The starting design was a nanobody (VHH) set against an archaeal DUF424 domain-containing protein, with its CDR2 and CDR3 loops resting on several of the target's strands and a helical patch.

Target sequence: MICIRIHTRGTERLLAACDADIVGKTFSSGKRRIEVTESFYKEDVVEDEVLLNWLRLATIANLVGERTVGIAVDNGFVDPDSVIVIGGVPHAQLARMI

Starting nanobody: QVQLVETGGGLVQAGGSLRLSCAASGSTSSIYRMGWFRQAPGKEREFVATINGFDDSTYYADSVKGRFTISRDNGKNMVYLQMHSLKPEDTAIYYCAASTLINTIDEEDITYWGQGTQVTVSS

Computed backbone of the complex, before any changes:
């Protein structure tokens, strides 16, 4: 299952998505840190298909977790070389120019 | 493409207060996170505070929690650092920082840096 939340700022539509089992946790590797807060990532809990539909519509996506990032990589949304691993957890961000 | 200009630094007595400002200009639409770092003489630059450009959530270094407050005004073009209960250990050059990454907090994730403003806290 995947947590999602849609944020808007002007013309930007941000998809914040993470694996449901990591929401509320913080991950660190040295000085690098990522906080997977419910307030930023969790409005709804969805299946993979819903994530994919939002990835096609969002202007920016911020993705955390093996399942969430893996789905995006496997479907061509995220270059695997752009994935950052922090505390054993993959993270990716992508933007579409509109 | 983006310029960050800090103001508000200066000399202040221990226990005092100071407010730093950072103005962002240029191609700011891709800036999703802003924050402050500082560098004391002979030390590495260290994280101080950050604010998320979408939900205004904040995060602070342990050394400044309860004493410093980060905020922003009118979207993402101005960021402030309100400093209270200043200690001589807070003496440093304070750098405004901006990132195109939304939810990471590290020096290597910073896209743009300001020139820095000196804060000196005397005992």
């Amino acid at each position: 299952m995947i947590c999602i939340r849609i944020h808007t700022r002007g013309t930007e539509r941000l998809l914040a998505a993470c694996d449901a089992d990591i929401v509320g946790k913080t991950f660190s590797s040295g000085k690098r840190r990522i906080e997977v807060t419910e307030s930023f990532y969790k409005e709804d809990v969805v299946e993979d298909e819903v994530l994919l539909n939002w990835l096609r519509l969002a202007t920016i996506a911020n993705l955390v977790g093996e399942r969430t990032v893996g789905i995006a990589v496997d479907n061509g949304f995220v270059d695997p070389d752009s994935v950052i691993v922090i505390g054993g957890v993959p993270h990716a961000q992508l933007a579409r120019m509109i | 493409q983006v310029q960050l200009v800090e103001t508000g630094g200066g000399l202040v007595q221990a226990g005092g207060s100071l407010r730093l400002s950072c103005a962002a200009s240029g191609s700011t639409s891709s800036i999703y996170r802003m924050g402050w770092f500082r560098q004391a003489p002979g030390k590495e630059r260290e994280f101080v505070a950050t604010i998320n450009g979408f939900d205004d959530s904040t995060y602070y270094a342990d050394s400044v929690k309860g004493r410093f407050t980060i905020s922003r005004d009118n979207g993402k073009n101005m960021v402030y650092l309100q400093m209270h209960s200043l200690k001589p250990e807070d003496t440093a050059i304070y750098y405004c920082a901006a990132s195109t990454l939304i939810n990471t907090i590290d020096e290597e994730d910073i896209t743009y840096w300001g020139q820095g403003t000196q804060v000196t806290v005397s005992s």

Residues are numbered sequentially along each chain, not by an antibody scheme. In CDR2, F54 lay against target H7, R9, E12 and L14. In CDR3, I102 nestled against target L14, F40 and Q93, while the acidic D106, E108 and D109 faced the target's basic K31 and R32. All structures and changes in binding described here were computed rather than measured, and reflect how a prediction judged each variant's interface. Each round mutated the baseline, meaning the best design so far.

Round 1 tried F54Y in CDR2, which was expected to hurt. Tyrosine added only a hydroxyl to the ring that had lain against target H7, R9, E12 and L14. That polar group may have been hard to accommodate, but the variant could not be placed reliably on the target, so the cause stayed uncertain.

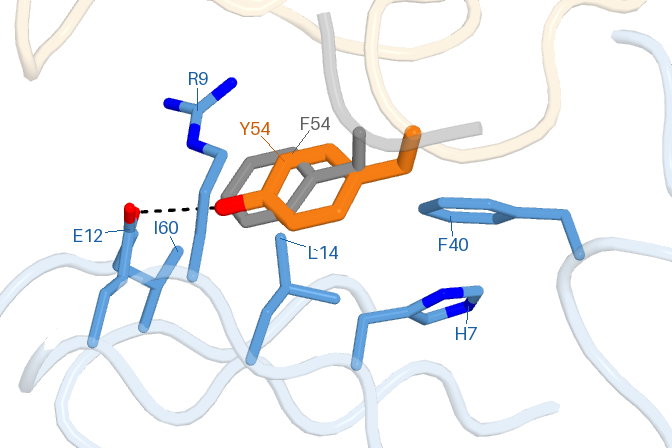
F54Y is shown with the old side chain in gray, the new one in orange, and target H7, R9, E12, L14, F40 and I60 in blue. Throughout, dashed lines are the polar contacts of just the one model drawn; the description keeps to bonds found in a majority of the models.

Next door, G53Q was expected to make little difference in round 2. Glutamine only grazed target R9, as glycine had, and binder I105 lost its backbone hydrogen bond to target R33. The mutation was not kept.

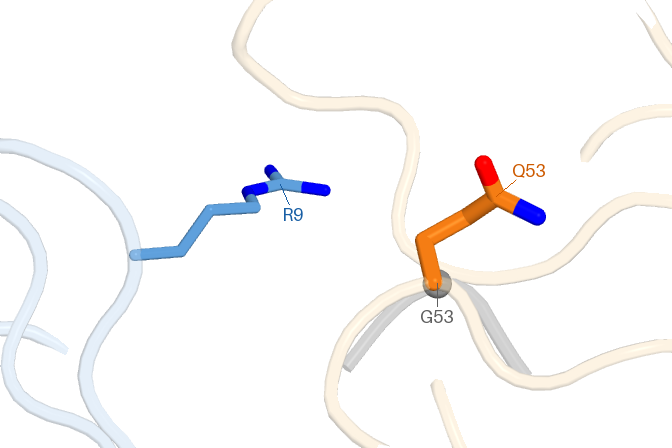
G53Q is shown beside target R9.

Round 3 brought D106L in CDR3, expected neither to help nor to hurt. Leucine lay against target K31 and R32 as aspartate had, suggesting that contact with their long side chains could do without a negative charge. Binder I105 again lost its backbone bond, and the baseline stood.

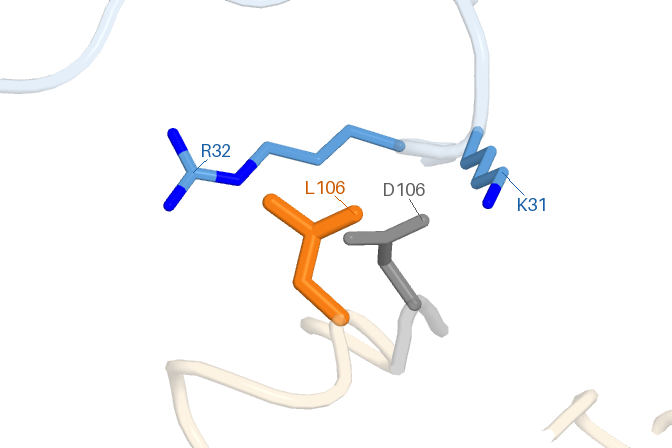
D106L is shown with target K31 and R32.

In round 4, F54M+D106R was expected to hurt. It replaced the CDR2 ring with a flexible chain and put a positive charge where the binder had faced target K31 and R32. Either could have been costly, but with two mutations and no dependable model of the complex, neither could be singled out.

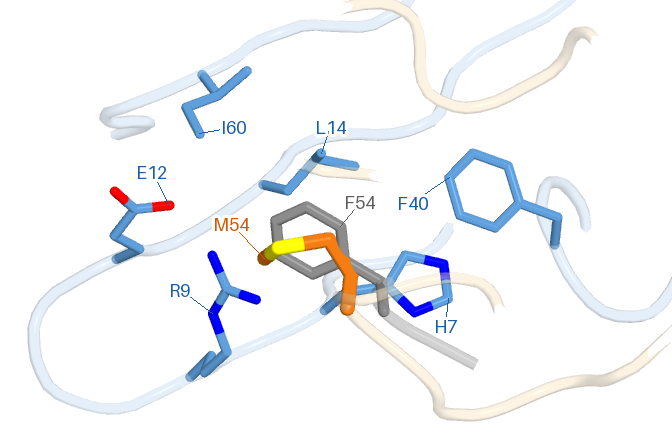
F54M is shown among target H7, R9, E12, L14, F40 and I60.

The CDR3 pair T104Y+D109Y left predicted binding about level in round 5. Where threonine had only brushed the surface, Y104 pressed against target I84, I86 and H91 and hydrogen-bonded to the histidine. Y109 met target R32 and I84 but gave up aspartate's salt bridge to R32, and binder I105 and D106 each lost a contact. Gains and losses may have cancelled, and the pair was set aside.

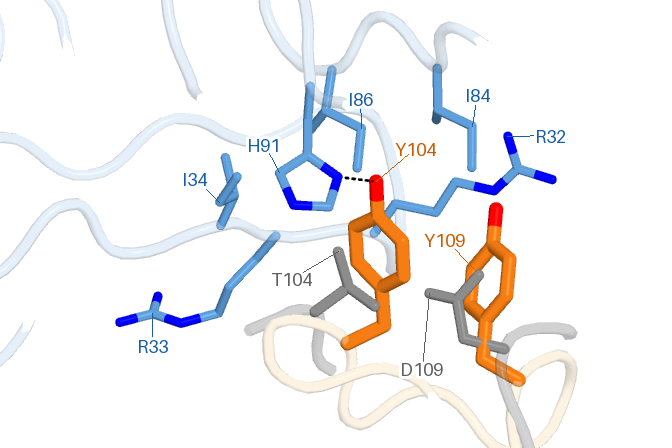
T104Y+D109Y is shown with target R32, R33, I34, I84, I86 and H91.

Round 6 made I31V in CDR1, with no real effect expected. Isoleucine had no consistent partner, whereas valine's backbone hydrogen-bonded to target R9. One extra modelled bond was not enough to displace the baseline.

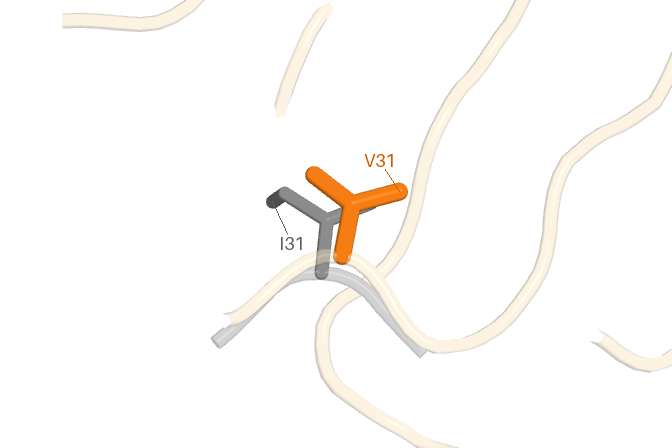
I31V is shown with no target residue near enough to draw.

For I105Y in round 7, the prediction was also essentially unchanged. This CDR3 position traded its backbone-to-backbone bond with target R33 for another hydrogen bond and packing against the same arginine. It seemed an even exchange, and the starting design remained the baseline.

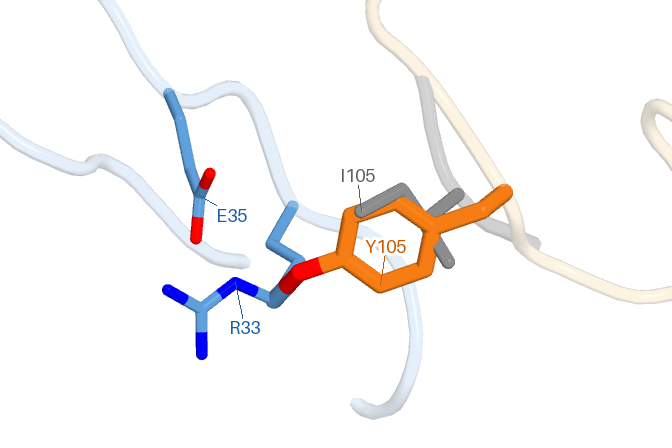
I105Y is shown with target R33 and E35.

Round 8 introduced N103L in CDR3, and it was expected to help. Asparagine had hydrogen-bonded to target Y41 and the backbone of E35; the similarly sized but nonpolar leucine settled against target I34 and H91 instead. Hydrophobic packing on these strand residues apparently outweighed the lost bonds, even though the salt bridges from binder E44 and E108 and the backbone bond from I105 also disappeared. This variant became the baseline.

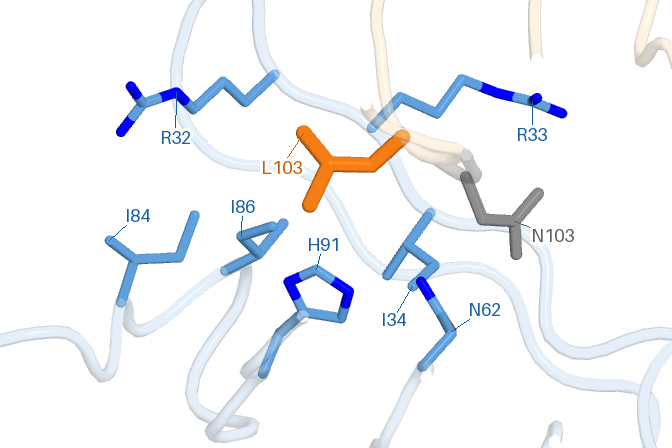
N103L is shown among target R32, R33, I34, N62, I84, I86 and H91.

F54W, in round 9, was expected to help greatly. Tryptophan kept phenylalanine's contacts with target H7, R9 and L14 and also reached F40 and I60. Binder Y32 shifted from target R9 to L14, F40 and Q93, while binder S29 and I31 lost backbone bonds to R9. The broad indole ring probably covered more hydrophobic surface, which tyrosine's hydroxyl could not have offered. F54W joined N103L in the baseline.

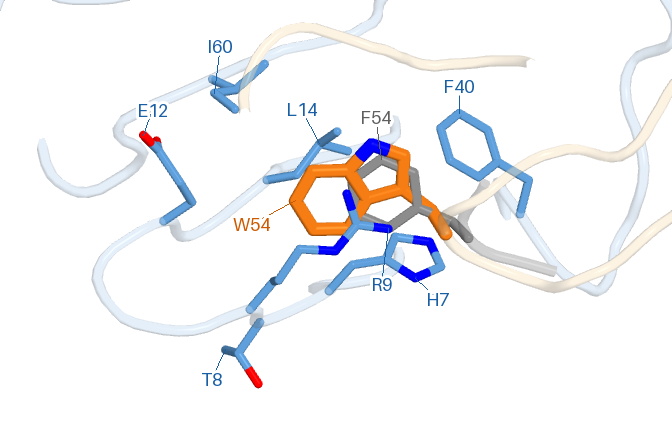
F54W is shown among target H7, T8, R9, E12, L14, F40 and I60.

Round 10 tested T104V, which was expected to hurt badly. Valine has threonine's shape with a methyl in place of the hydroxyl, yet the position lost its backbone bond to target R33 and leaned on R32 instead. Contacts shifted beyond CDR3 too, with binder Y32 leaving target L14 and F40. The hydroxyl may have helped hold the loop in place, and threonine stayed.

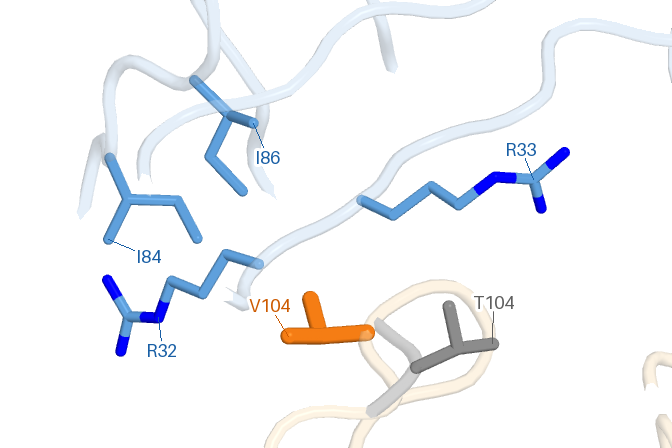
T104V is shown with target R32, R33, I84 and I86, the old binder laid onto the new pose.

In round 11, L101S+I105A was expected to help. Serine skimmed target Q93 just as leucine had, while alanine gave up isoleucine's packing against target R33 and only grazed K31. Binder L103 also lost contact with target R32. These contacts did not explain the gain, and neither CDR3 mutation could be credited alone. Both were carried forward.

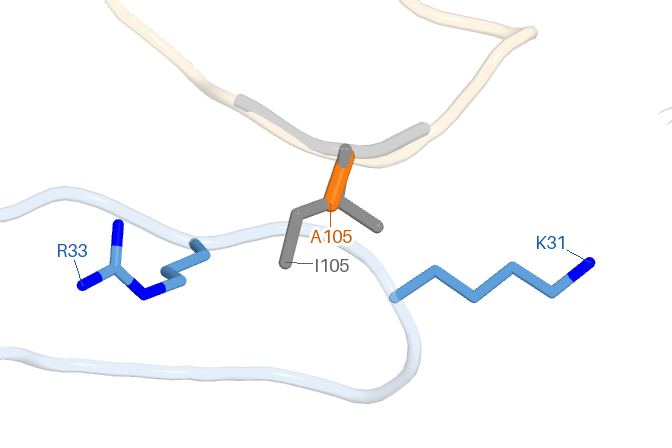
I105A is shown with target K31 and R33.

I102F followed in round 12 and was expected to hurt. Isoleucine had fitted against target I34 and F40; phenylalanine kept F40 and the backbone bond to Q93 but exchanged I34 for L14 and N62. Binder Y32 meanwhile lost target L14, F40 and N62, so the new ring may have crowded it out of a site it already filled well. Isoleucine was retained.

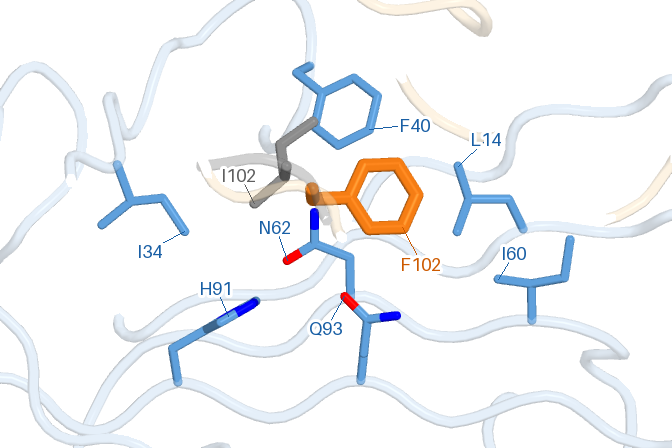
I102F is shown among target L14, I34, F40, I60, N62, H91 and Q93.

Round 13 made D106G, a mutation expected to hurt. Aspartate had rested on target K31 and R32, whereas glycine scarcely reached K31. Since leucine had been tolerated in the starting design, lost packing or a floppier loop seemed a likelier cause than lost charge. The baseline held.

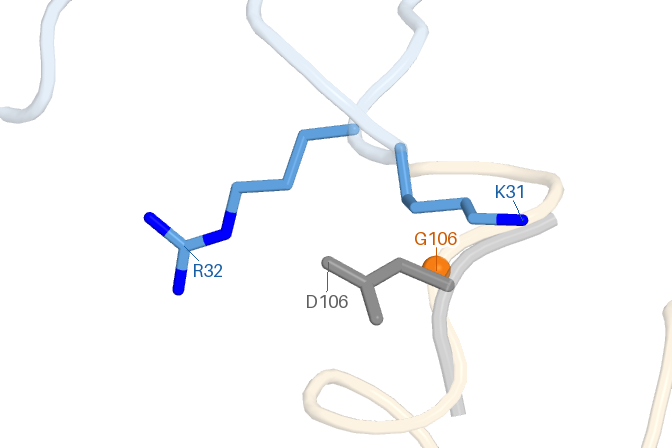
D106G is shown with target K31 and R32.

In round 14, N52R in CDR2 was expected to hurt severely. Asparagine had only brushed target F40, while arginine lay against it and hydrogen-bonded to target T37 and the backbone of E35. Other contacts appeared too, including a salt bridge from the binder's own R33 to target E35, but binder T104 lost a hydrogen bond to target R33. That loss may have mattered, though the contacts did not readily explain so large a drop. The mutation was discarded.

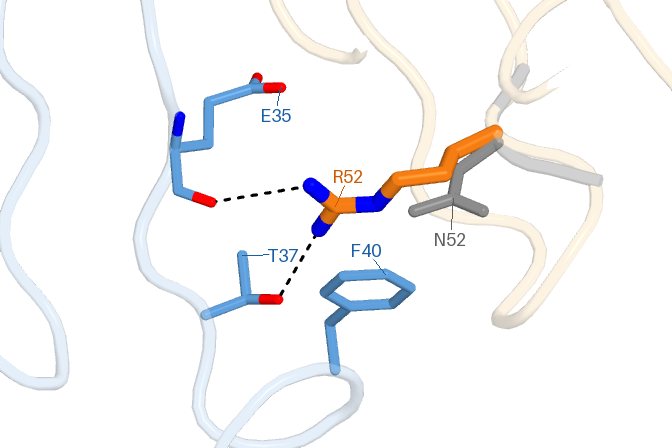
N52R is shown with target E35, T37 and F40.

Combining T104V+D106G in round 15 was expected to hurt. Valine kept the backbone-to-backbone bond with target R33 this time, but replaced threonine's two other hydrogen bonds to that residue with simple packing. Glycine again gave up the packing on target K31 and R32. Each mutation had been unfavorable alone, and the pair was not kept.

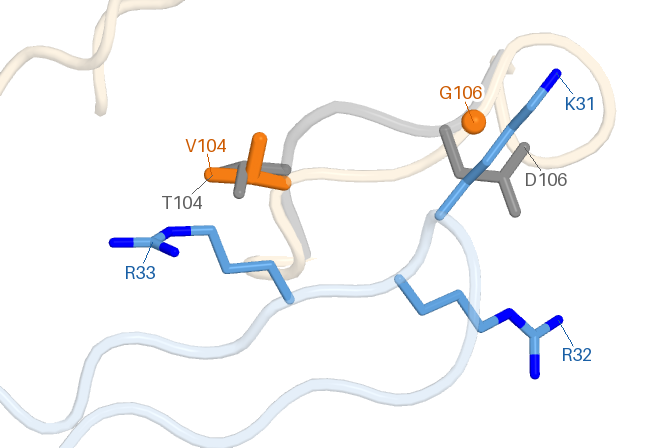
T104V+D106G is shown with target K31, R32 and R33.

Round 16 tried Y59W in CDR2, and this was expected to hurt. Tryptophan lay against target R33 as tyrosine had, and binder L103 regained contact with target R32. The larger ring found no new partner, but the contacts gave no clear reason for the decline. Tyrosine stayed.

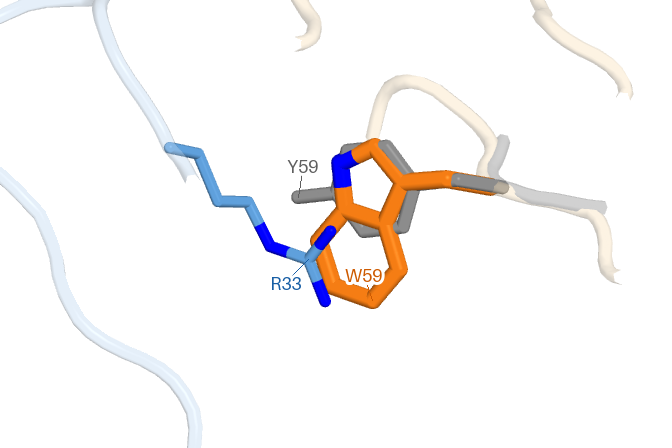
Y59W is shown beside target R33.

Y59Q, in round 17, was expected to hurt a great deal. Glutamine left target R33 to touch and hydrogen-bond with E35, and binder T104 lost a hydrogen bond to target R33. Tyrosine's ring may have steadied that arginine for T104, a job tryptophan could partly do and glutamine could not. The baseline was unchanged.

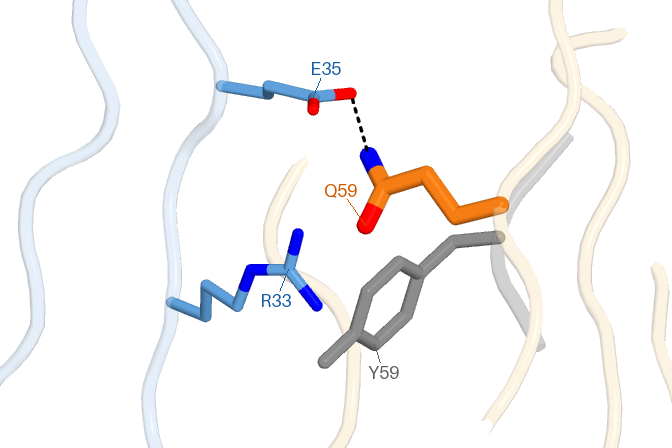
Y59Q is shown with target R33 and E35.

The best design overall was the baseline from round 11, carrying F54W+L101S+N103L+I105A. Its interface was modelled with confidence, and it was predicted to bind far better than the start.

Final nanobody: QVQLVETGGGLVQAGGSLRLSCAASGSTSSIYRMGWFRQAPGKEREFVATINGWDDSTYYADSVKGRFTISRDNGKNMVYLQMHSLKPEDTAIYYCAASTSILTADEEDITYWGQGTQVTVSS

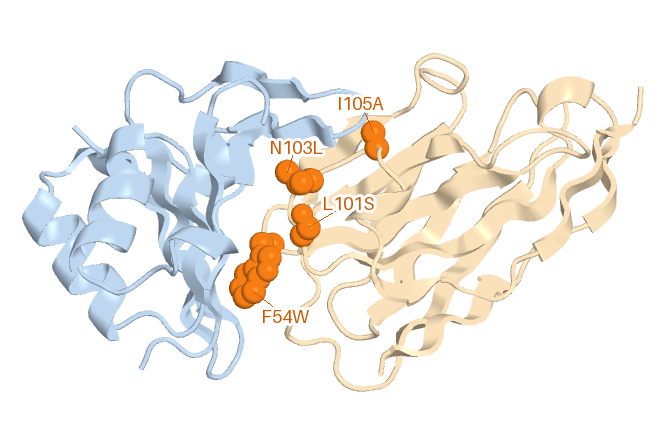
The whole final complex is shown with the target in pale blue, the binder in pale orange and the side chains that differ from the start as orange spheres.

Against this target, the predictions favored well-fitted hydrophobic side chains in two places. Tryptophan at binder position 54 spanned target H7, R9, L14, F40 and I60, with binder Y32 sharing L14 and F40. In CDR3, isoleucine at 102 and leucine at 103 covered target I34, F40 and I86, while the backbones of binder T100 and I102 bonded to target Q93.

Along the target's basic K31 to R33 stretch, they favored a hydrogen-bonding threonine at binder position 104, a tyrosine at 59 to lie against target R33, and a side chain at 106 long enough to make contact. Small residues at 101 and 105 were favored as a pair. The binder changes they argued against were tyrosine at 54, phenylalanine at 102, valine at 104, glycine at 106, arginine at 52, and tryptophan or glutamine at 59, even where these brought new contacts.